# Designing a minibinder against a Uma2 family endonuclease

The surface this binder covers is largely nonpolar. It runs from the target's N-terminal tail across a short helix and a proline-containing loop to neighboring strands. The target is a Uma2 family endonuclease from Chitinophagaceae, and the binder has 70 residues.

Target: MSVLMKKPETLVDVYRLLPEGTPIQVINNQFYMSPSPAFAHFSIAKTIFLQLNEVVTANNLGEAIYAPVDVYLGDKNAVQPDVFFISNANKHFIENDGVYGAPDIIVEILSPSNKNTDLIKKKAIYEQFGVQEYFIVEPADKSVLSYYLKDGKYAEPKKQKAKLTSKLLRKTFSF

Starting binder: MTTILRVPLRQAFRALAELTQKGFEFFALERDEDGLLHIHLESPEGKRVIVLFDEDTDLDTAEAEIIIIN

The two are predicted to dock like this:
């Protein structure tokens, strides 16, 4: 005998019913596979996270977090950013089952399977929901696109190589 | 005609993502007595796909069924 569950209104509602660890993210109410990390992806993410966490912890600035933690942006987006920072002012977004609101800093590290989503789709939702600093890292050549929010918009990105600079934290992280 | 495919679970999740990107809409979720999760999708043209798998399964070794109803 089957039990019909209530009709969900969004794909985030469906995602929340899927087994823990399901490799799916929701972007603008569509499902996308979460990337499978390669060694280079993991190595860069770890290096950035450790530097971020050191600064954040030493200065009691908030929480540095890494995947896989669900971040919900409105009712149509559920993502798992590779590395992110939530300031003390926004710590109330943190709940036991995920983060409900925009982190102050997001770092995404590209893979072949997620390049278009990170360069185009995620940029749009992070801008819309107010992520202050968004960094896109290409592991192959260590190039970085850095977006800084000003008046609700990302301008042309700053380009760096093998490092990224947070204006919010006044720090440069090397990898 | 009804086509039934058995695929690794990770491939079923890839298929689910591709179906939603092609305009298939989720319209039902069911859990049967054996603990299998049934995800029902329908295209704008009325084509139906059901993806089903054991929700208590190991993502690395499990299989899913994809049922295509024309």
């Amino acid at each position: 005998m089957s039990v019909l569950m209530k009709k969900p209104e969004t794909l985030v509602d469906v995602y929340r019913l899927l087994p823990e660890g399901t490799p799916i993210q929701v972007i603008n109410n569509q499902f996308y596979m979460s990337p499978s990390p390669a060694f280079a992806h993991f190595s860069i993410a770890k290096t950035i996270f450790l530097q971020l966490n050191e600064v954040v912890t030493a200065n009691n600035l908030g929480e540095a977090i890494y995947a896989p933690v669900d971040v919900y942006l409105g009712d149509k987006n559920a993502v798992q950013p590779d590395v992110f920072f939530i300031s003390n002012a926004n710590k109330h977004f943190i709940e036991n089952d995920g983060v409900y609101g925009a982190p102050d800093i997001i770092v995404e590290i590209l893979s072949p399977s997620n390049k278009n989503t990170d360069l185009i789709k995620k940029k749009a939702i992070y801008e819309q929901f107010g992520v202050q600093e968004y960094f896109i890292v290409e592991p192959a050549d260590k190039s970085v696109l850095s977006y800084y929010l000003k008046d609700g918009k990302y301008a042309e990105p700053k380009k760096q190589k093998a490092k990224l600079t947070s204006k919010l934290l006044r720090k440069t992280f090397s990898f | 005609m009804t086509t039934i495919l058995r695929v690794p679970l990770r491939q079923a999740f890839r298929a689910l993502a591709e179906l939603t990107q092609k305009g298939f809409e989720f319209f039902a979720l069911e859990r049967d007595e054996d603990g299998l999760l049934h995800i029902h999708l329908e295209s704008p043209e009325g084509k139906r796909v059901i993806v089903l798998f054991d929700e208590d399964t190991d993502l690395d070794t499990a299989e899913a069924e994809i049922i295509i109803i024309n």

All structures and outcomes here are computed predictions, plausible but unconfirmed by experiment. Each trial swaps binder residues in the incumbent, the best design so far, and only improvements carry forward.

## Trial 1: Leu29→Ser

Problem: Leu29, in strand 2, touches target Met5 and Leu17 and pairs backbones with Met5. Any binding benefit from serine?

Solution: No predicted benefit, no harm. Serine only grazes target Pro8 and Leu17. New contacts, binder Phe13 with target Pro19 and binder Leu37 with target Leu17, may compensate.

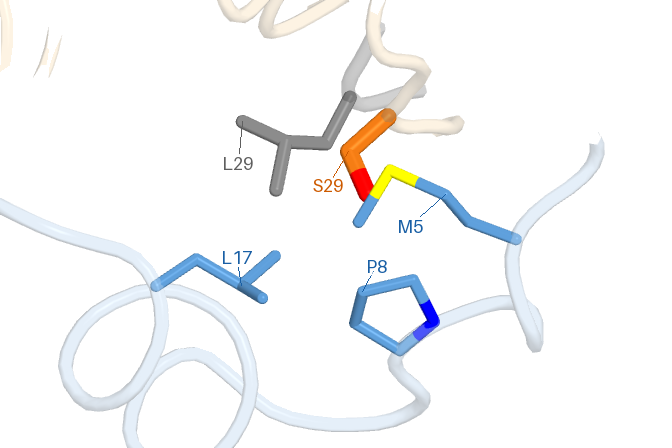
Leu29→Ser, with the old side chain gray, the new one orange, and target Met5, Pro8 and Leu17 blue. These views use one predicted model apiece and draw its polar contacts as dashes; the text goes by what most predictions agree on, which may be fewer bonds.

## Trial 2: Asp32→Trp

Problem: Asp32, in strand 2, rests against target Ser2. Is the tryptophan variant worth pursuing?

Solution: Not for binding, which is predicted to be unchanged. The large ring still finds only Ser2.

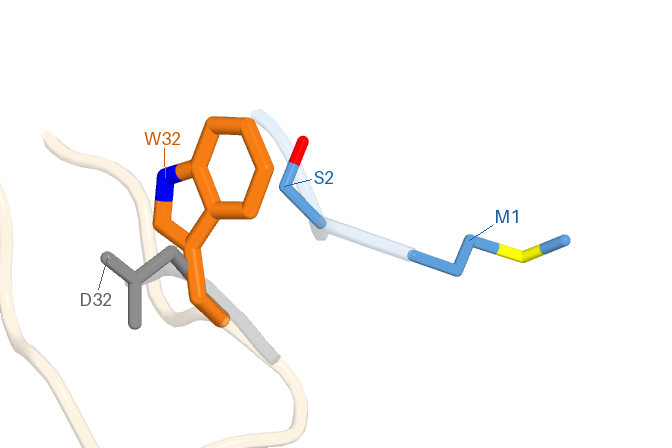
Asp32→Trp beside target Met1 and Ser2.

## Trial 3: Thr20→Ile

Problem: Thr20, in helix 1, touches target Leu11 and hydrogen-bonds to target Phe31's backbone. Does isoleucine belong under stronger binder, weaker binder or no change?

Solution: Weaker binder, as modelled. The variant cannot be placed reliably, so its contacts are unknown. A larger side chain with no hydroxyl may suit this partly polar spot poorly.

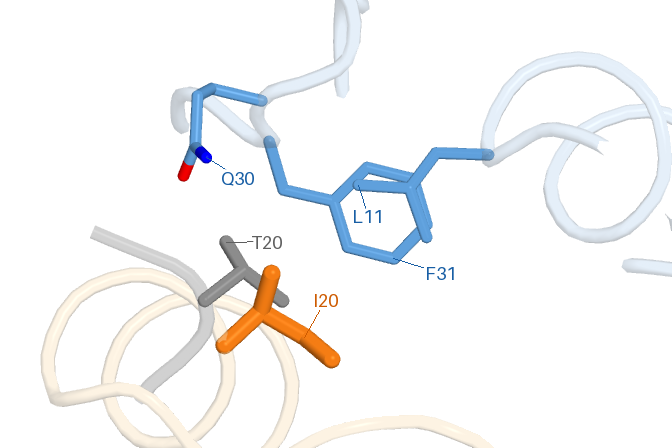
Thr20→Ile with target Leu11, Gln30 and Phe31.

## Trial 4: Arg31→Met

Problem: Arg31, in strand 2, pairs backbones with target Val3. Would methionine bind any differently?

Solution: Essentially no differently, by prediction. The hydrogen bond persists, presumably because it needs no particular side chain, although binder Phe13 loses target Met33.

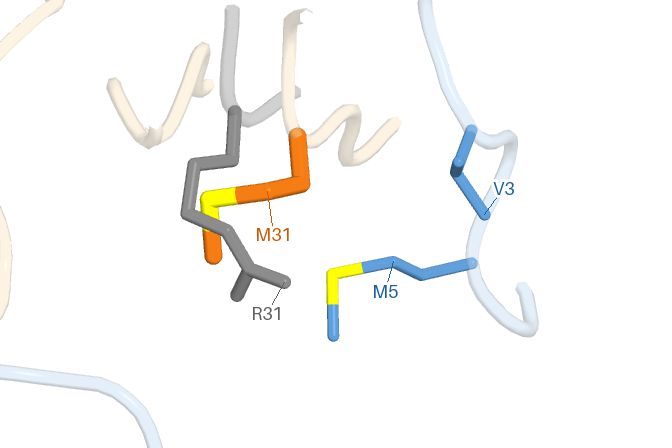
Arg31→Met near target Val3 and Met5.

## Trial 5: Gln21→Phe

Problem: Gln21, in helix 1, touches target Tyr32 and hydrogen-bonds to target Phe31's backbone. Any binding benefit from phenylalanine?

Solution: Neither benefit nor harm is predicted. The ring keeps Tyr32 but cannot make that bond. Gains elsewhere, including a hydrogen bond from binder Thr20 to target Gln30, may offset the loss.

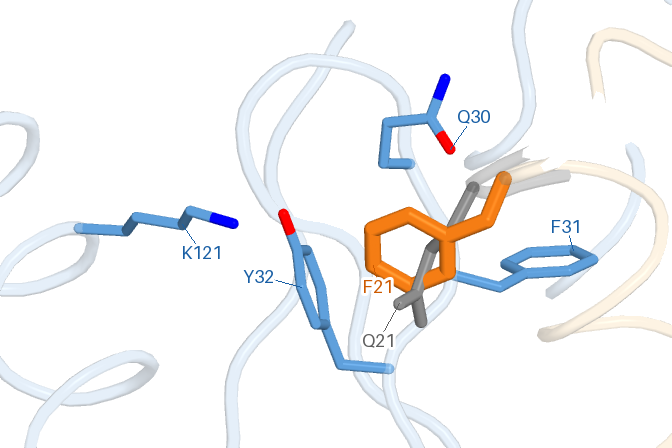
Gln21→Phe with target Gln30, Phe31, Tyr32 and Lys121.

## Trial 6: Arg31→Ile and Ile39→Trp

Problem: Arg31 pairs with target Val3, while Ile39, in strand 3, grazes target Leu18. Is this double swap worth pursuing?

Solution: Not for binding; the prediction stays level. Ile31 keeps the pairing and adds target Met5, and Trp39 covers target Val14, Leu17 and Leu18. Lost contacts elsewhere, including those to target Pro8 and Gly21, may cancel the gain.

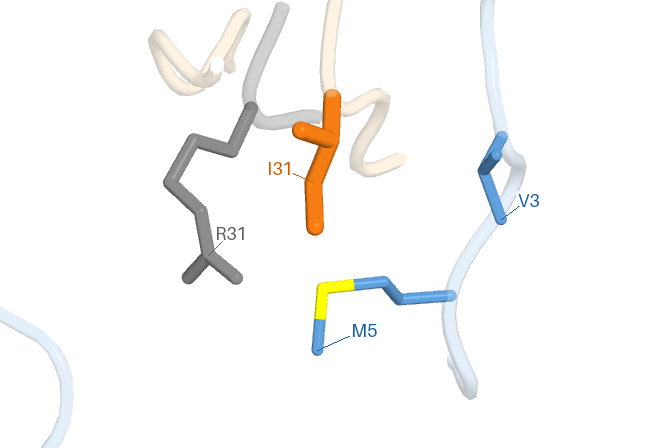
Arg31→Ile beside target Val3 and Met5.

## Trial 7: Asp54→Pro

Problem: Asp54 sits in a loop, without lasting target contact. Sort the proline swap: stronger binder, weaker binder or no change?

Solution: Stronger binder, by prediction, so Pro54 joins the incumbent. It only brushes target Pro19, while binder Phe53 shifts from Pro19 to target Leu18. These contacts explain little; proline's restricted backbone may steady the loop.

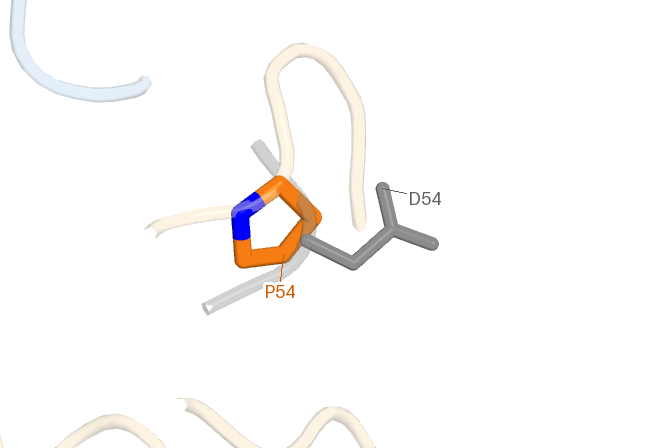
Asp54→Pro, with no target residue close enough to draw.

## Trial 8: Leu37→Met

Problem: Leu37, in strand 3, leans on target Leu17. Would methionine change binding?

Solution: Essentially no change is expected. Methionine gives up Leu17 and skims target Met5. Other contacts, including binder Ala17 against target Tyr32, perhaps make up the difference.

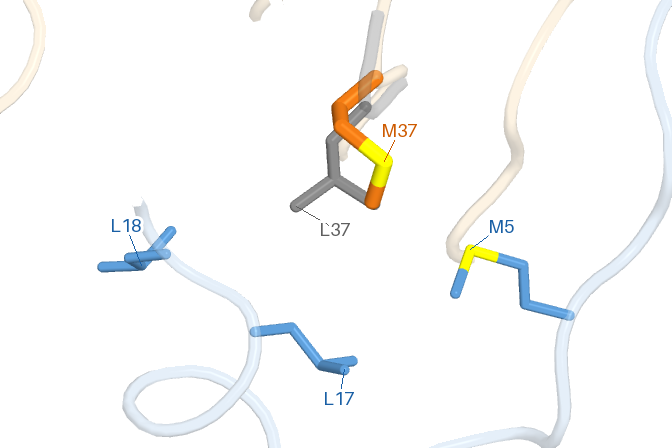
Leu37→Met with target Met5, Leu17 and Leu18.

## Trial 9: Arg10→Lys

Problem: Arg10, in helix 1, lightly contacts target Pro23, Met33 and Ser36. Any binding benefit from lysine?

Solution: No computed benefit, and no harm. Lysine keeps the positive charge and still brushes Met33 and Ser36, suggesting a conservative swap at the interface's edge.

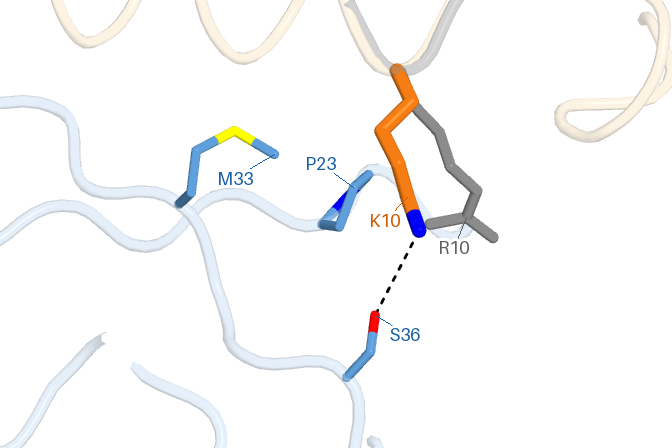
Arg10→Lys near target Pro23, Met33 and Ser36.

## Trial 10: Leu36→Ile

Problem: Leu36, in strand 3, has no consistent target partner. Is the isoleucine variant worth pursuing?

Solution: Not for binding, which is modelled as unchanged. The similarly nonpolar isoleucine finds no partner either.

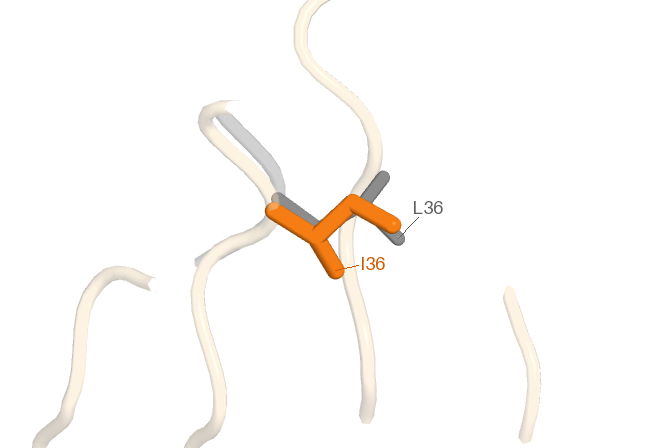
Leu36→Ile, with no target residue near enough to show.

## Trial 11: Phe26→Val

Problem: Phe26, in strand 2, lies against target Leu11, Val14 and Phe31. Which bin does valine fall into: stronger binder, weaker binder or no change?

Solution: A far stronger predicted binder, and Val26 carries forward. It touches target Pro8 and Val14. In binder helix 1, Phe13 gains target Leu18, Ala17 gains target Tyr32, and Thr20 bonds to target Phe31's backbone. The smaller side chain probably lets that helix settle more closely, and valine's branching generally suits strands.

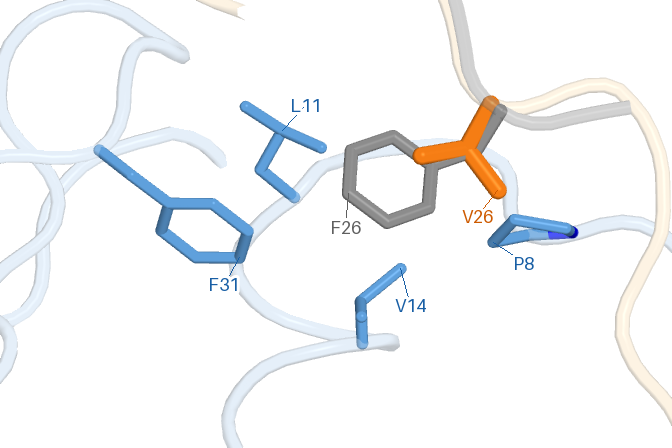
Phe26→Val among target Pro8, Leu11, Val14 and Phe31.

## Trial 12: Glu33→Lys and Leu59→Pro

Problem: In the binder's loops, Glu33 touches target Met1 and hydrogen-bonds to its backbone, while Leu59 meets target Pro23. Would these swaps alter binding?

Solution: Yes, it is predicted to weaken. Lys33 scarcely reaches Met1, and Pro59 has no lasting contact. Losing the hydrogen bond, the nonpolar packing or both could be responsible.

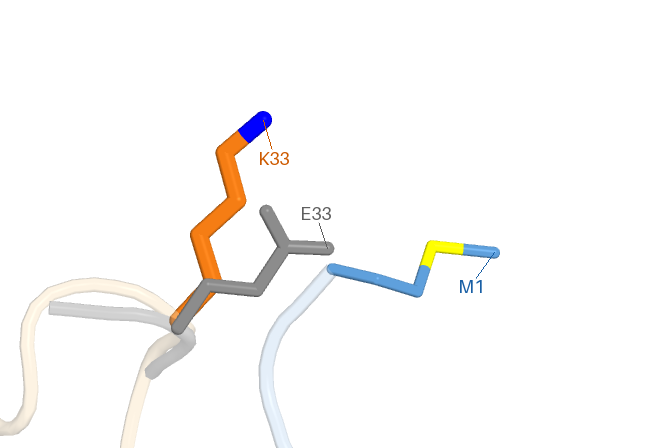
Glu33→Lys beside target Met1.

## Trial 13: Gln21→Arg and Val26→Phe

Problem: Gln21 contacts target Gln30, Tyr32 and the Phe31 backbone; Val26 touches target Pro8 and Val14. Any binding benefit from swapping both?

Solution: None; the pair is a large predicted liability. Arg21 loses Tyr32. Phe26 adds target Leu11 and Phe31, but binder Ala17 loses Tyr32 and binder Thr20 loses Phe31. Trial 11 suggests the ring crowds the helix away, though arginine may contribute.

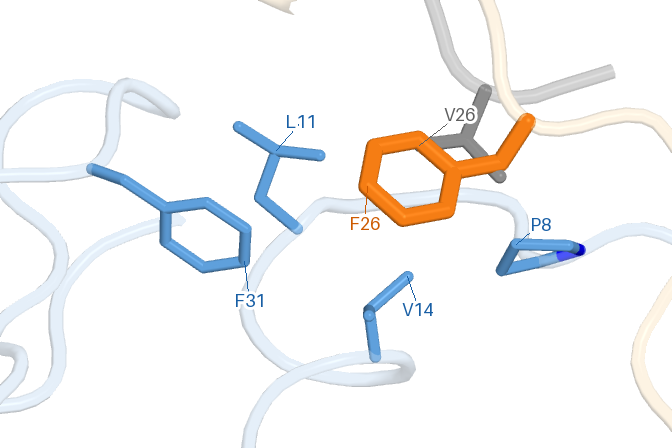
Val26→Phe among target Pro8, Leu11, Val14 and Phe31.

## Trial 14: Ala17→Leu and Thr20→Val

Problem: In helix 1, Ala17 touches target Phe31 and Tyr32. Thr20 touches target Leu11 and Phe31, bonding to the latter's backbone. Sort this pair: stronger, weaker or no change?

Solution: Weaker, as computed. Leu17 adds target Ile24 and Met33, but Val20 keeps only its Phe31 packing, and binder Gln21 also loses its bond to Phe31. Removing the hydroxyl is a plausible cause, echoing trial 3, but so is leucine's bulk.

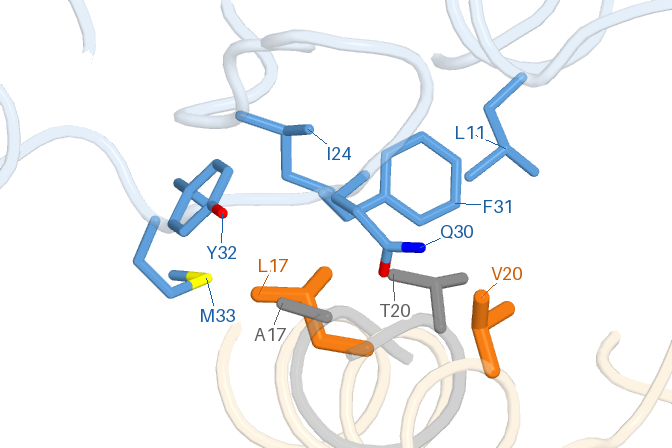
Ala17→Leu and Thr20→Val with target Leu11, Ile24, Gln30, Phe31, Tyr32 and Met33.

## Trial 15: Phe13→Leu and Gln21→Glu

Problem: Phe13, in helix 1, spans target Leu18, Thr22, Pro23, Ile24 and Met33. Gln21 contacts target Gln30, Tyr32 and the Phe31 backbone. Would this variant bind differently from the incumbent?

Solution: Yes, more weakly in the prediction. Leu13 misses Leu18, and Glu21 only grazes Gln30. Leucine offers less surface and glutamate lacks glutamine's hydrogen-bond donor, so either swap may be at fault.

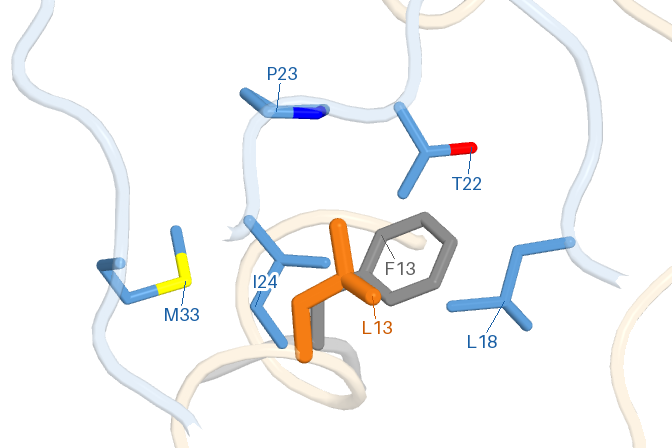
Phe13→Leu with target Leu18, Thr22, Pro23, Ile24 and Met33.

## Trial 16: Asp32→Trp

Problem: Asp32 still touches target Ser2. With Pro54 and Val26 in place, is tryptophan worth pursuing?

Solution: No, it is predicted to bind worse. Trp32 keeps Ser2, but binder Glu30 loses it, and binder Leu59 moves from target Pro23 to Gly21. This swap is neutral in trial 2, so the present fit may tolerate less bulk, though the contacts leave the cause uncertain.

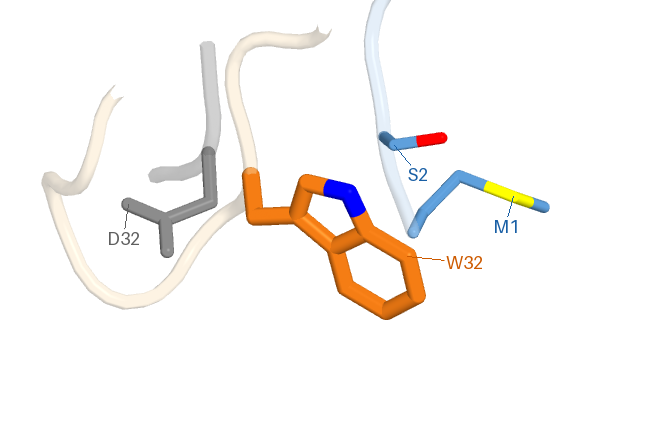
Asp32→Trp near target Met1 and Ser2.

## Trial 17: Ala17→Val and Phe53→Asn

Problem: Ala17 rests on target Phe31 and Tyr32, while binder loop residue Phe53 skims target Leu18. Any binding benefit from this pair?

Solution: Yes, a predicted benefit, and both swaps are kept. Val17 adds target Ile24 and Met33. Asn53 brushes target Pro19, which binder Phe13 and Leu52 now cover. Fuller nonpolar packing may outweigh the losses, including binder Thr20's bond to Phe31, but neither swap can be credited alone.

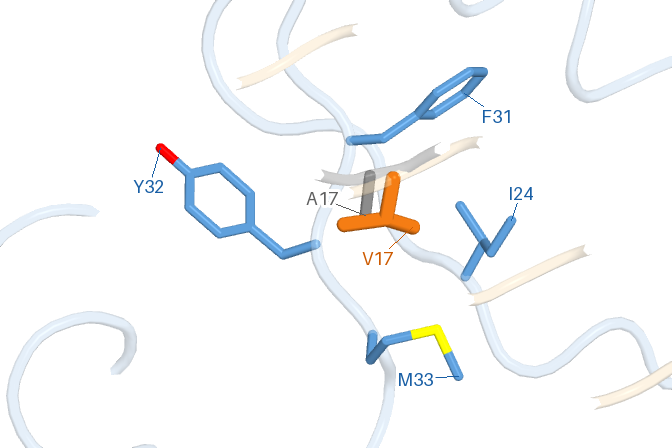
Ala17→Val with target Ile24, Phe31, Tyr32 and Met33.

## What this target wants

The best design carries Ala17→Val, Phe26→Val, Phe53→Asn and Asp54→Pro. It is predicted to bind far better than the start, with a confidently modelled interface.

Final binder: MTTILRVPLRQAFRALVELTQKGFEVFALERDEDGLLHIHLESPEGKRVIVLNPEDTDLDTAEAEIIIIN

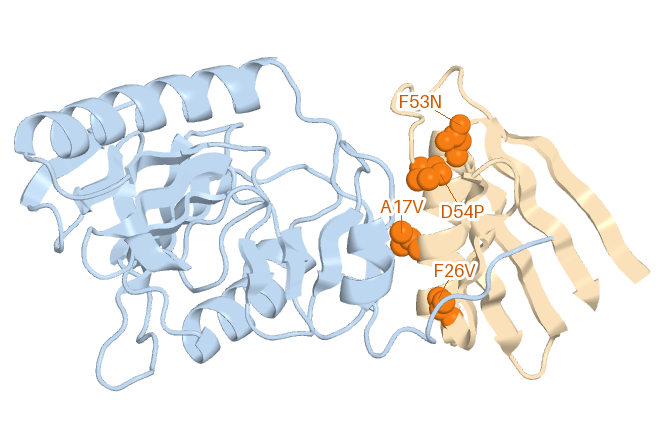
The final complex, with the target pale blue, the binder pale orange and side chains that differ from the start as orange spheres.

The predictions most clearly favor compact, nonpolar valine at binder position 26, facing target Pro8 and Val14. Proline at 54 also helps, despite little contact.

In helix 1, they favor aromatic Phe13 across the target's proline-containing loop, modestly sized Val17 against its strands, and neutral, polar Thr20 and Gln21 beside target Gln30 and Phe31. Support for positions 13 and 17 comes from paired swaps, and position 21 also tolerates phenylalanine.

Binder positions 29 and 31 hold the target's tail through backbone hydrogen bonds and tolerate the swaps tried, while Glu33 offers an acceptor to target Met1.

The predictions argue against bulky rings at 26 and, in the improved design, at 32, and against nonpolar replacements for Thr20. They also disfavor Lys33 with Pro59, and Leu13 with Glu21. Overall, they favor side chains sized to fit this surface over those that simply touch more of it.